# Mutating an antibody Fv against a cystatin domain-containing protein

The target is a cystatin domain-containing protein from *Sinocyclocheilus grahami*.

Target sequence: MSMPGGWSPVKPVTLEVIKICLEMRKQIEDNVENGSDSKVYIPLVYSSQIVNGTNYVVKVFLGGRDDGVCVHAKVHQALACSGGKLTLSGFQFPKTFGEPLNPF

Starting Fv, numbered sequentially along each chain: VH: EVQLVESGGGLVQPGGSLRLSCVASGFTFRLSSMNWVRQAPGKGLEWLSYISFWLIKSYYADSVKGRFTISRDNAKNSMYLQMNSLRAEDTAVYYCVRTRESTWSIDTIEGTHSWGQGTLVTVSS VL: DIVMTQSPLSLPVTPGEPASISCRSSQSLLKNGANYLDWYLQKPGQSPQLLIYLASNRASGVPDRFSGSGSGTDFTLKISRVEAEDVGVYYCMQSRGLLTFGQGTRLEIK

Co-folded model of the target and the binder:
């Protein structure tokens, strides 16, 4: 149900989105202030937008004490003809497990 | 509104101890990493200690390592600095500082560090 | 530890004139396109107040005569026209790692 320039409904991650999150793991974890030695990294939900490539916003669970903590990350995937490179283009931390993922 | 209120400062003799408190409101304290920063009279700002919110790791400046202990109590929205073996050079205003959220995008950068008003510690014979 | 070096340490300025303060870090503060460098003003008798965050963004309520620039290891705070209320000590602070501060620049009216 995506329209070009519009964001898809938030939905569970697919294998393709999981692969994107894993490829970006180091960049995403490097933005977690002083907490990067956690071993928990679980992509949960995402939304995507087609804009000269594809933008993704992804909620990733990082674990921790109590209910744990999440990050909301924005990743741009360039068009395949431009190499399909992934870039971290936005980051929100900390986020709670239950708070909604809103494109940004 | 973010508020950080330090307390527990006062006059103490060299070799003595004090415990500073910082009470927080207006944000989710259990999701915030926290710092202590001090400023001696007429001097610059000096970072002292940091406590992580989710891994309970603590870090210290060399000038206070072994003498000061940072801790937190999330149920009370509070952070503490236990100061032992105090010296004259520890005389300063002590600030509680909340670490900014890590929030940014290409077009927008949000989140800033938050500071309390400070509590004065005087170490004097 | 990331060492922060400010210059000048003392800055007498005539009202209405521009002022410029330099801050240099021992390591790059650039991370994922953002520079983790803040500027604070401590007015006489007050706590430090934020002026500029992430190198170039003015904090809420800060007049537009204040601007920040620079990237990596070299950063500058500029005041286009100094006013009497700008008197105080200016600090740069890095948050790429555990916080560290420049020595401070005391701005005074001539």
């Amino acid at each position: 149900m995506s329209m070009p320039g519009g964001w898809s409904p938030v939905k569970p991650v697919t294998l393709e989105v999981i692969k994107i999150c894993l490829e970006m793991r180091k960049q995403i974890e490097d933005n977690v202030e002083n907490g990067s030695d956690s071993k928990v990294y679980i992509p949960l939900v995402y939304s995507s937008q087609i804009v000269n490539g594809t933008n993704y916003v992804v909620k990733v669970f990082l674990g921790g004490r109590d209910d744990g903590v999440c990050v909301h990350a924005k990743v741009h995937q360039a068009l395949a003809c431009s190499g399909g490179k992934l870039t971290l283009s936005g980051f929100q931390f900390p986020k709670t497990f239950g708070e909604p993922l809103n494109p940004f | 509104e973010v508020q950080l209120v330090e307390s527990g400062g006062g006059l103490v003799q060299p070799g003595g101890s004090l415990r500073l408190s910082c009470v927080a409101s207006g944000f989710t304290f259990r999701l915030s990493s926290m710092n202590w920063v001090r400023q001696a009279p007429g001097k610059g700002l000096e970072w002292l200690s940091y406590i992580s919110f989710w891994l309970i790791k603590s870090y210290y400046a060399d000038s206070v390592k072994g003498r000061f202990t940072i801790s937190r109590d999330n149920a009370k929205n509070s952070m503490y600095l236990q100061m032992n073996s105090l010296r004259a050079e520890d005389t300063a205003v002590y600030y509680c500082v909340r670490t900014r959220e890590s929030t940014w995008s290409i077009d927008t950068i949000e989140g800033t560090h938050s500071w309390g008003q400070g509590t004065l510690v005087t170490v004097s014979s | 530890d990331i060492v922060m070096t400010q210059s000048p340490l003392s800055l007498p300025v005539t009202p209405g004139e521009p002022a410029s303060i330099s801050c240099r870090s021992s390591q790059s503060l650039l991370k994922n396109g953002a520079n983790y460098l803040d500027w604070y003003l401590q007015k006489p008798g007050q706590s430090p107040q934020l002026l500029i965050y992430l190198a170039s963004n003015r904090a809420s309520g800060v007049p537009d005569r204040f601007s920040g620039s620079g990237s990596g290891t070299d950063f500058t705070l500029k005041i286009s026209r100094v006013e009497a209320e700008d008197v105080g000590v200016y600090y740069c602070m890095q948050s790429r790692g555990l916080l560290t501060f420049g020595q401070g620049t005391r701005l005074e009216i001539k």

Every structure and binding effect here is computed rather than measured.

## Round 1

Heavy-chain tyrosine 50 goes to methionine and leucine 55 to isoleucine. The tyrosine hydrogen-bonds to target Asn34; the leucine rests against target Gly35.

The mutations leave predicted affinity about the same, so the starting design remains the parent. Heavy-chain Met50 meets target Glu33 and heavy-chain Ile55 meets target Asn34, perhaps offsetting the lost hydrogen bond.

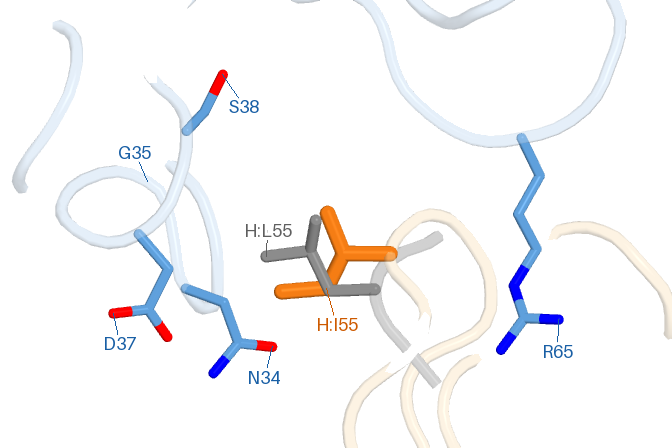
Heavy-chain leucine 55 (gray) to isoleucine (orange), with target Asn34, Gly35 and Asp37 in blue. Each close-up shows one of several predicted models, with close polar atoms joined by dashes; some don't hold up in repeat predictions, and the text doesn't count them.

## Round 2

Heavy-chain threonine 99 changes to alanine and serine 102 to aspartate, and light-chain lysine 31 to arginine. On the target, the threonine contacts Glu33, the serine Asn31, Phe91 and Phe93, and the lysine Asp30 and Asn31.

This sequence is predicted to bind more loosely and is dropped. No reliable pose emerges, though a carboxylate may sit poorly beside two phenylalanines.

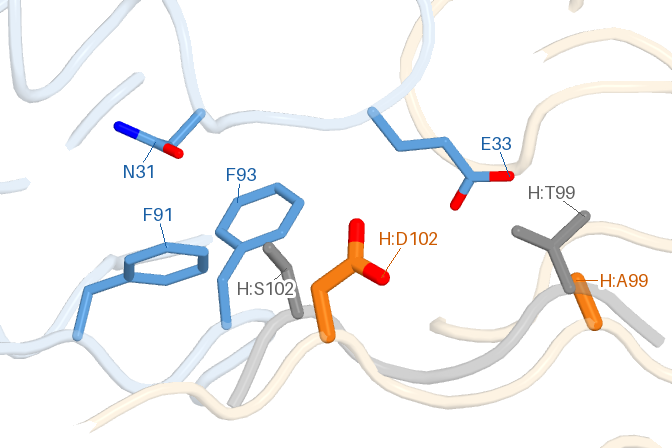
Heavy-chain serine 102 to aspartate and threonine 99 to alanine, with target Asn31, Glu33, Phe91 and Phe93.

## Round 3

Heavy-chain leucine 31 goes to isoleucine and light-chain leucine 98 to valine. The first grazes target Gly68, Val69, Pro94 and Thr96; the second grazes target Asn34.

I'd call the pair a loser for predicted binding, and the parent stays. The pose is uncertain, and such faint contacts do not explain the loss.

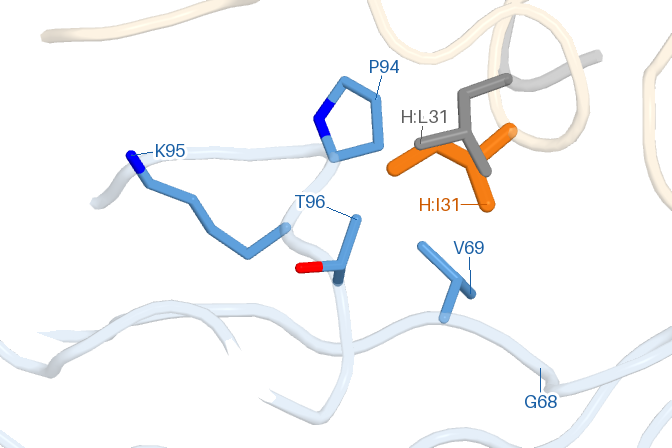
Heavy-chain leucine 31 to isoleucine, with target Val69, Pro94 and Thr96.

## Round 4

Heavy-chain phenylalanine 53 changes to glutamine, serine 102 to tyrosine and threonine 103 to proline. The phenylalanine lies against target Val69, Phe93 and Pro94. The serine pairs backbones with target Phe93, and the threonine skims that strand.

Relative to the parent, the trio is predicted to strongly disfavor complex formation and is discarded. There is no dependable pose, but a bulky ring beside a rigid proline could disrupt strand pairing.

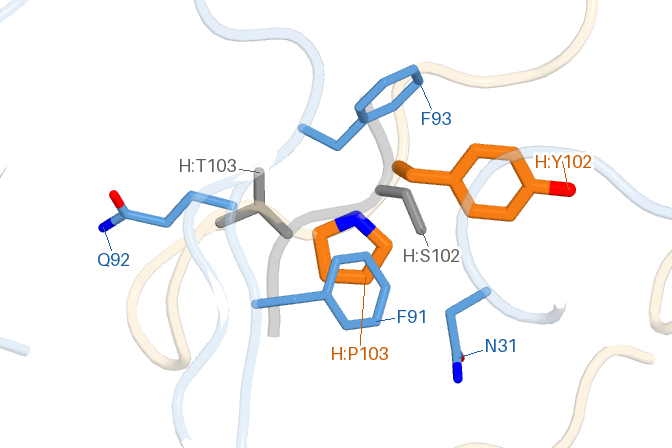
Heavy-chain serine 102 to tyrosine and threonine 103 to proline, with target Phe91, Gln92 and Phe93.

## Round 5

Heavy-chain tryptophan 104 goes to phenylalanine and isoleucine 106 to proline. The tryptophan covers target Leu88 through Phe91 and hydrogen-bonds to target Asn31; the isoleucine pairs backbones with target Ser89.

This binder roughly matches the parent in predicted binding and is not kept. Heavy-chain Phe104 preserves the strand packing, but both of those bonds disappear. New bonds from heavy-chain Ser52 and Trp54 to target Glu33 may compensate.

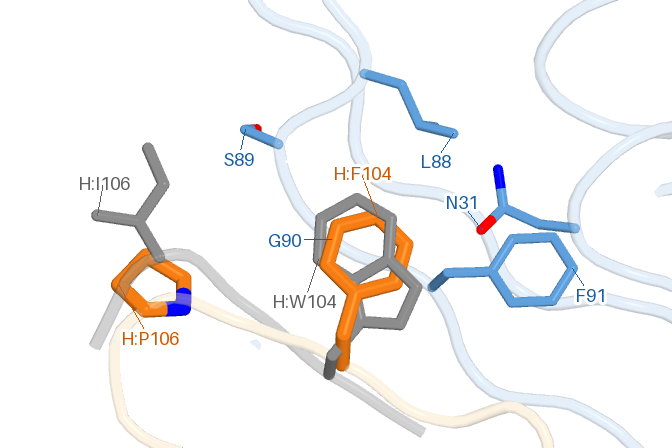
Heavy-chain tryptophan 104 to phenylalanine and isoleucine 106 to proline, with target Asn31 and Leu88 through Phe91.

## Round 6

Heavy-chain isoleucine 56 changes to serine and light-chain leucine 98 to phenylalanine. The isoleucine leans on target Arg65, while the leucine hardly reaches target Asn34.

The mutations boost predicted affinity, making this the parent. Light-chain Phe98 now packs against target Asn34, and heavy-chain Ser56 largely releases target Arg65. A broader ring may cover the target loop better, or serine may suit its polar surroundings; neither effect is isolated.

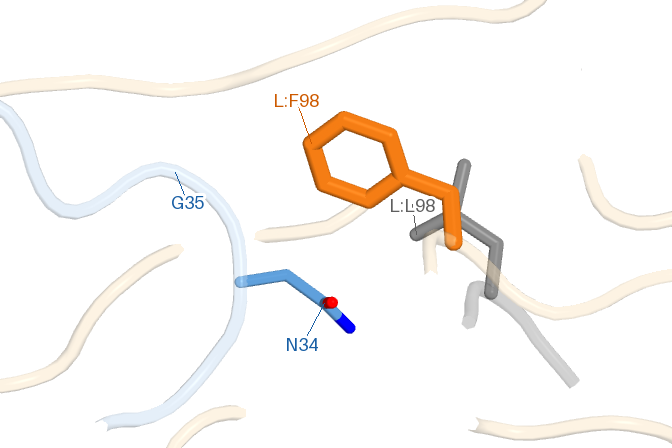
Light-chain leucine 98 to phenylalanine, with target Asn34 and Gly35.

## Round 7

Heavy-chain tryptophan 54 goes to phenylalanine, glutamate 101 to tryptophan and serine 102 to glycine. The original tryptophan nestles among target residues including Val32, Leu62, Val69 and Phe93. The glutamate touches target Pro94, and the serine bonds to target Asn31 and Phe93.

This sequence binds more loosely in the prediction and is set aside. Heavy-chain Trp101 still meets target Pro94, but heavy-chain Phe54 loses target Phe93 and the glycine loses both bonds. A smaller ring and a floppier loop are plausible causes.

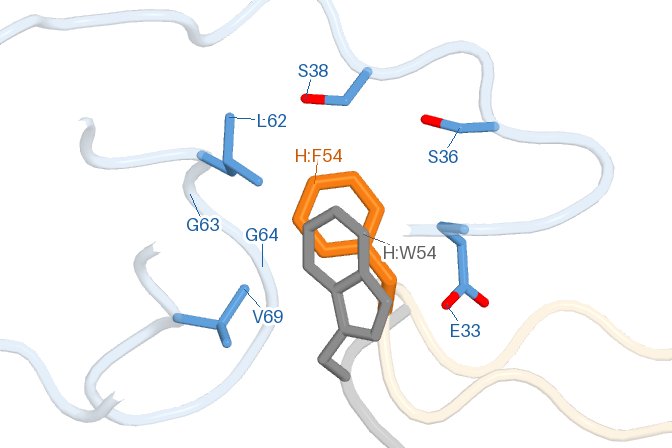
Heavy-chain tryptophan 54 to phenylalanine, with target Glu33, Leu62 and Val69.

## Round 8

Heavy-chain tryptophan 54 to phenylalanine now accompanies light-chain lysine 31 to proline. Besides its hydrophobic contacts, the tryptophan pairs backbones with target Arg65; the lysine bonds to the backbone of target Asp30.

I'd call this a heavy loser for predicted binding, so the parent stands. With no trustworthy pose, I can only suggest that proline distorts the light-chain loop while the smaller ring weakens packing.

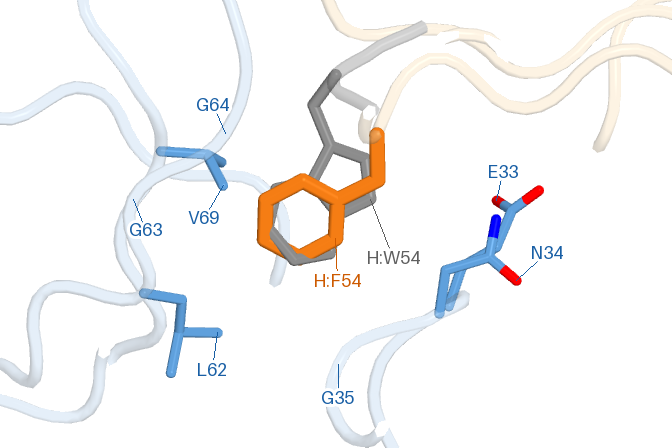
Heavy-chain tryptophan 54 to phenylalanine, with target Asn34, Leu62 and Val69.

## Round 9

Heavy-chain leucine 31 changes to isoleucine and tryptophan 54 to phenylalanine, and light-chain arginine 96 to lysine. The tryptophan covers the patch around target Val69; the leucine and arginine merely brush target Pro94 and Asn34, respectively.

Relative to the parent, this combination seems to sharply disfavor the modelled complex and is dropped. Its contacts are unresolved, but the recurring tryptophan replacement is a reasonable suspect.

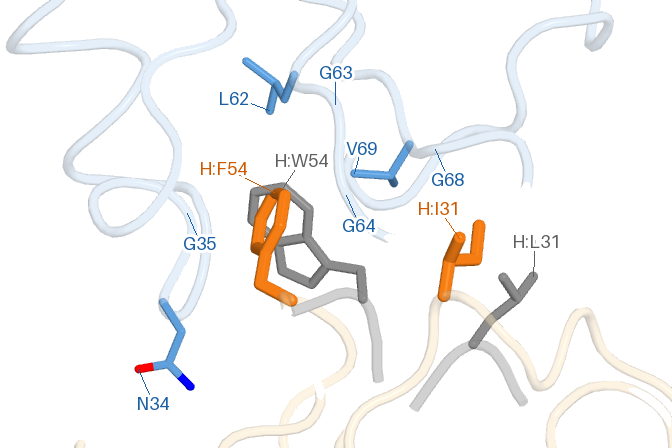
Heavy-chain tryptophan 54 to phenylalanine and leucine 31 to isoleucine, with target Leu62, Gly68 and Val69.

## Round 10

Heavy-chain glutamate 101 goes to tryptophan and light-chain glycine 97 to arginine. The glutamate contacts target Pro94, and the glycine's backbone bonds to target Asn34.

This binder outperforms the parent in predicted binding and replaces it. Heavy-chain Trp101 lies against target Pro94, while light-chain Arg97 and Phe98 both hydrogen-bond to target Asn34. Aromatic faces suit proline rings, so better packing, the added bonding or both may contribute.

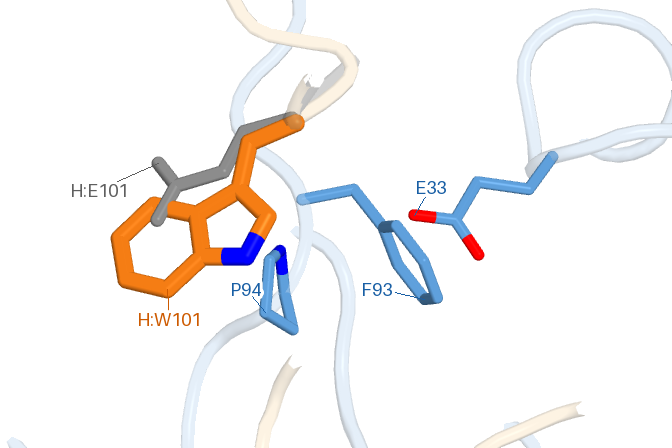
Heavy-chain glutamate 101 to tryptophan, with target Glu33, Phe93 and Pro94.

## Round 11

Heavy-chain serine 102 changes to glycine and isoleucine 106 to proline. The serine bonds to target Asn31 and Phe93; the isoleucine now only skims target Ser89.

The mutations compromise predicted affinity and are not kept. The glycine loses both bonds, and heavy-chain Trp104 lets go of target Asn31. Round 7 shares these changes, suggesting that glycine loosens the loop.

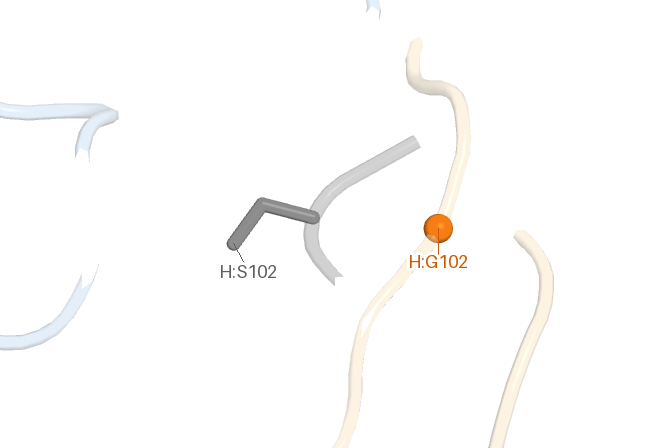
Heavy-chain serine 102 to glycine, with the parent overlaid on the new pose and no target residue near enough to draw.

## Round 12

Heavy-chain serine 105 goes to phenylalanine and light-chain arginine 96 to lysine. The serine grazes target Ser89 and Gly90, and in this parent the arginine forms a salt bridge with target Asp30.

This sequence is predicted to bind far more loosely and is discarded. Heavy-chain Phe105 packs against target Ser89, Gly90 and Phe104, but the salt bridge and several contacts elsewhere vanish. The added bulk may shift the interface, and lysine may lack arginine's reach.

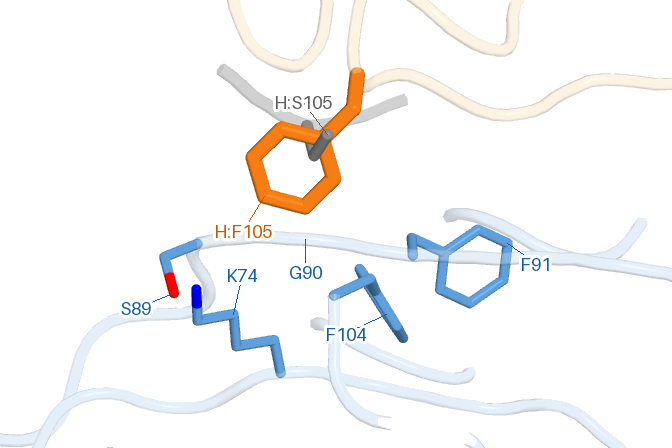
Heavy-chain serine 105 to phenylalanine, with target Ser89, Gly90 and Phe104.

## Round 13

Heavy-chain leucine 31 changes to isoleucine and tryptophan 54 to phenylalanine. The leucine brushes target Pro94 and Thr96; the tryptophan contacts target Val32, Glu33, Val69 and Phe93.

I'd call the pair a loser by a wide margin in predicted binding; the parent stays. Heavy-chain Ile31 packs more closely, but heavy-chain Phe54 leaves target Val32 and Phe93 for the region around target Leu62. That shift probably outweighs the added packing.

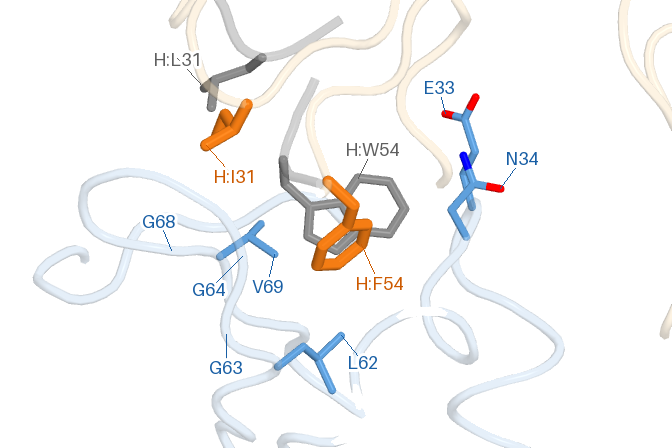
Heavy-chain tryptophan 54 to phenylalanine and leucine 31 to isoleucine, with target Glu33, Leu62 and Val69.

## Round 14

Heavy-chain leucine 31 goes to isoleucine, phenylalanine 53 to glutamate and serine 102 to leucine. On the target, the original leucine grazes Pro94 and Thr96, the phenylalanine covers Val69, Phe93 and Pro94, and the serine bonds to Asn31 and Phe93.

Relative to the parent, the trio is predicted to favor complex formation and is carried forward. Heavy-chain Ile31 packs along target Pro94 through Thr96, and heavy-chain Leu102 retains the backbone bond to target Phe93. Heavy-chain Glu53 and Arg30 form salt bridges with target Arg65 and Asp67, respectively. Charge pairing may repay the lost aromatic contacts, though no single mutation can take the credit.

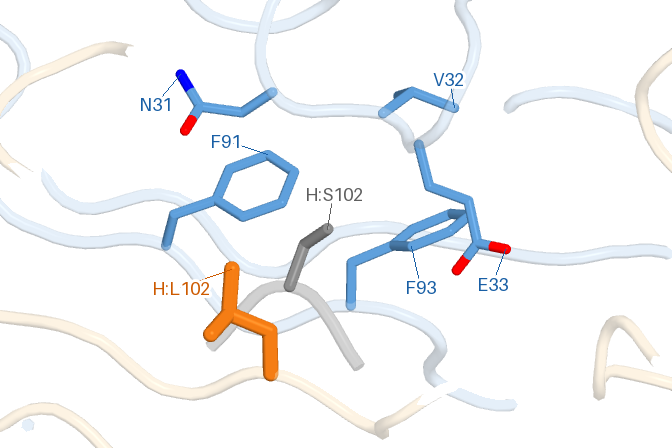
Heavy-chain serine 102 to leucine, with target Asn31, Phe91 and Phe93.

## Round 15

Heavy-chain tryptophan 54 changes to phenylalanine and leucine 102 to glycine. The tryptophan sits against target Val32, Val69 and Phe93 and bonds to the backbone of target Glu33; the leucine pairs backbones with target Phe93.

This binder greatly underperforms the parent in predicted binding and is dropped. Those hydrophobic contacts and the backbone pairing survive, but several bonds to target Glu33 and Asn34 disappear. Phenylalanine's lack of a ring NH and glycine's flexibility may both matter.

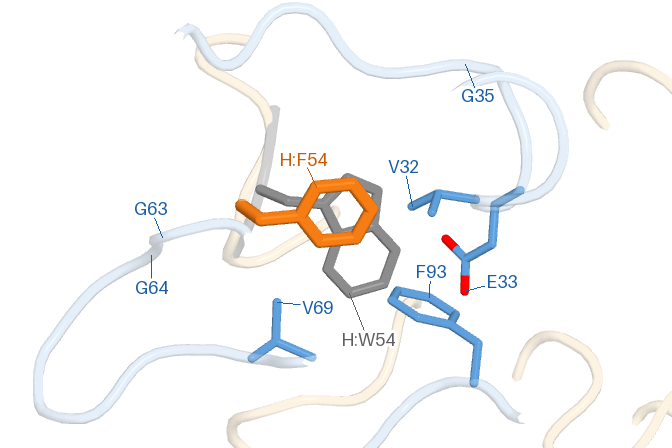
Heavy-chain tryptophan 54 to phenylalanine, with target Val32, Glu33, Val69 and Phe93.

## What the predictions favor

The best design comes from round 14 and is predicted to bind far better than the start. It carries heavy-chain Ile31, Glu53, Ser56, Trp101 and Leu102, with light-chain Arg97 and Phe98.

Final sequence: VH: EVQLVESGGGLVQPGGSLRLSCVASGFTFRISSMNWVRQAPGKGLEWLSYISEWLSKSYYADSVKGRFTISRDNAKNSMYLQMNSLRAEDTAVYYCVRTRWLTWSIDTIEGTHSWGQGTLVTVSS VL: DIVMTQSPLSLPVTPGEPASISCRSSQSLLKNGANYLDWYLQKPGQSPQLLIYLASNRASGVPDRFSGSGSGTDFTLKISRVEAEDVGVYYCMQSRRFLTFGQGTRLEIK

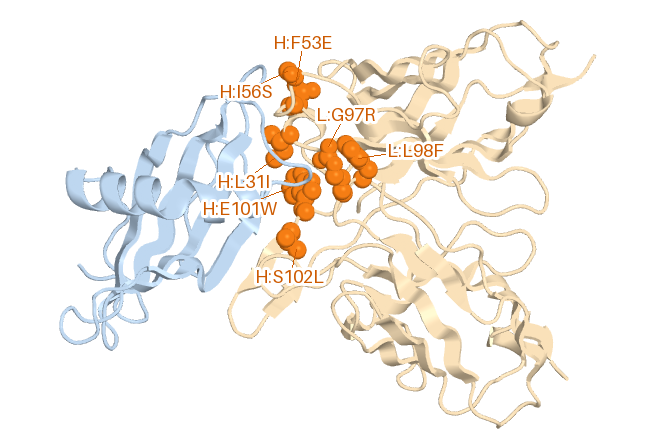
The final complex, with the target pale blue, the binder pale orange and mutated side chains as orange spheres.

The predictions favor large aromatics at three heavy-chain positions: Trp54 against target Val32, Val69 and Phe93, Trp101 against target Pro94, and Trp104 along target Leu88 through Phe91, where phenylalanine also seems tolerated. Heavy-chain positions 102 and 104 supply backbone bonds to the target strand, and heavy-chain Ile31 adds aliphatic packing nearby.

Around this core, they favor complementary charges facing target Arg65 and Asp67, hydrogen-bond partners for target Asp30, Asn31, Glu33 and Asn34, and a light-chain ring against target Asn34.

They disfavor designs with phenylalanine at heavy-chain 54, glycine at heavy-chain 102 or lysine at light-chain 96, although none was tested alone. That caveat matters: heavy-chain Ile31 appears in three losing combinations and also in the best design.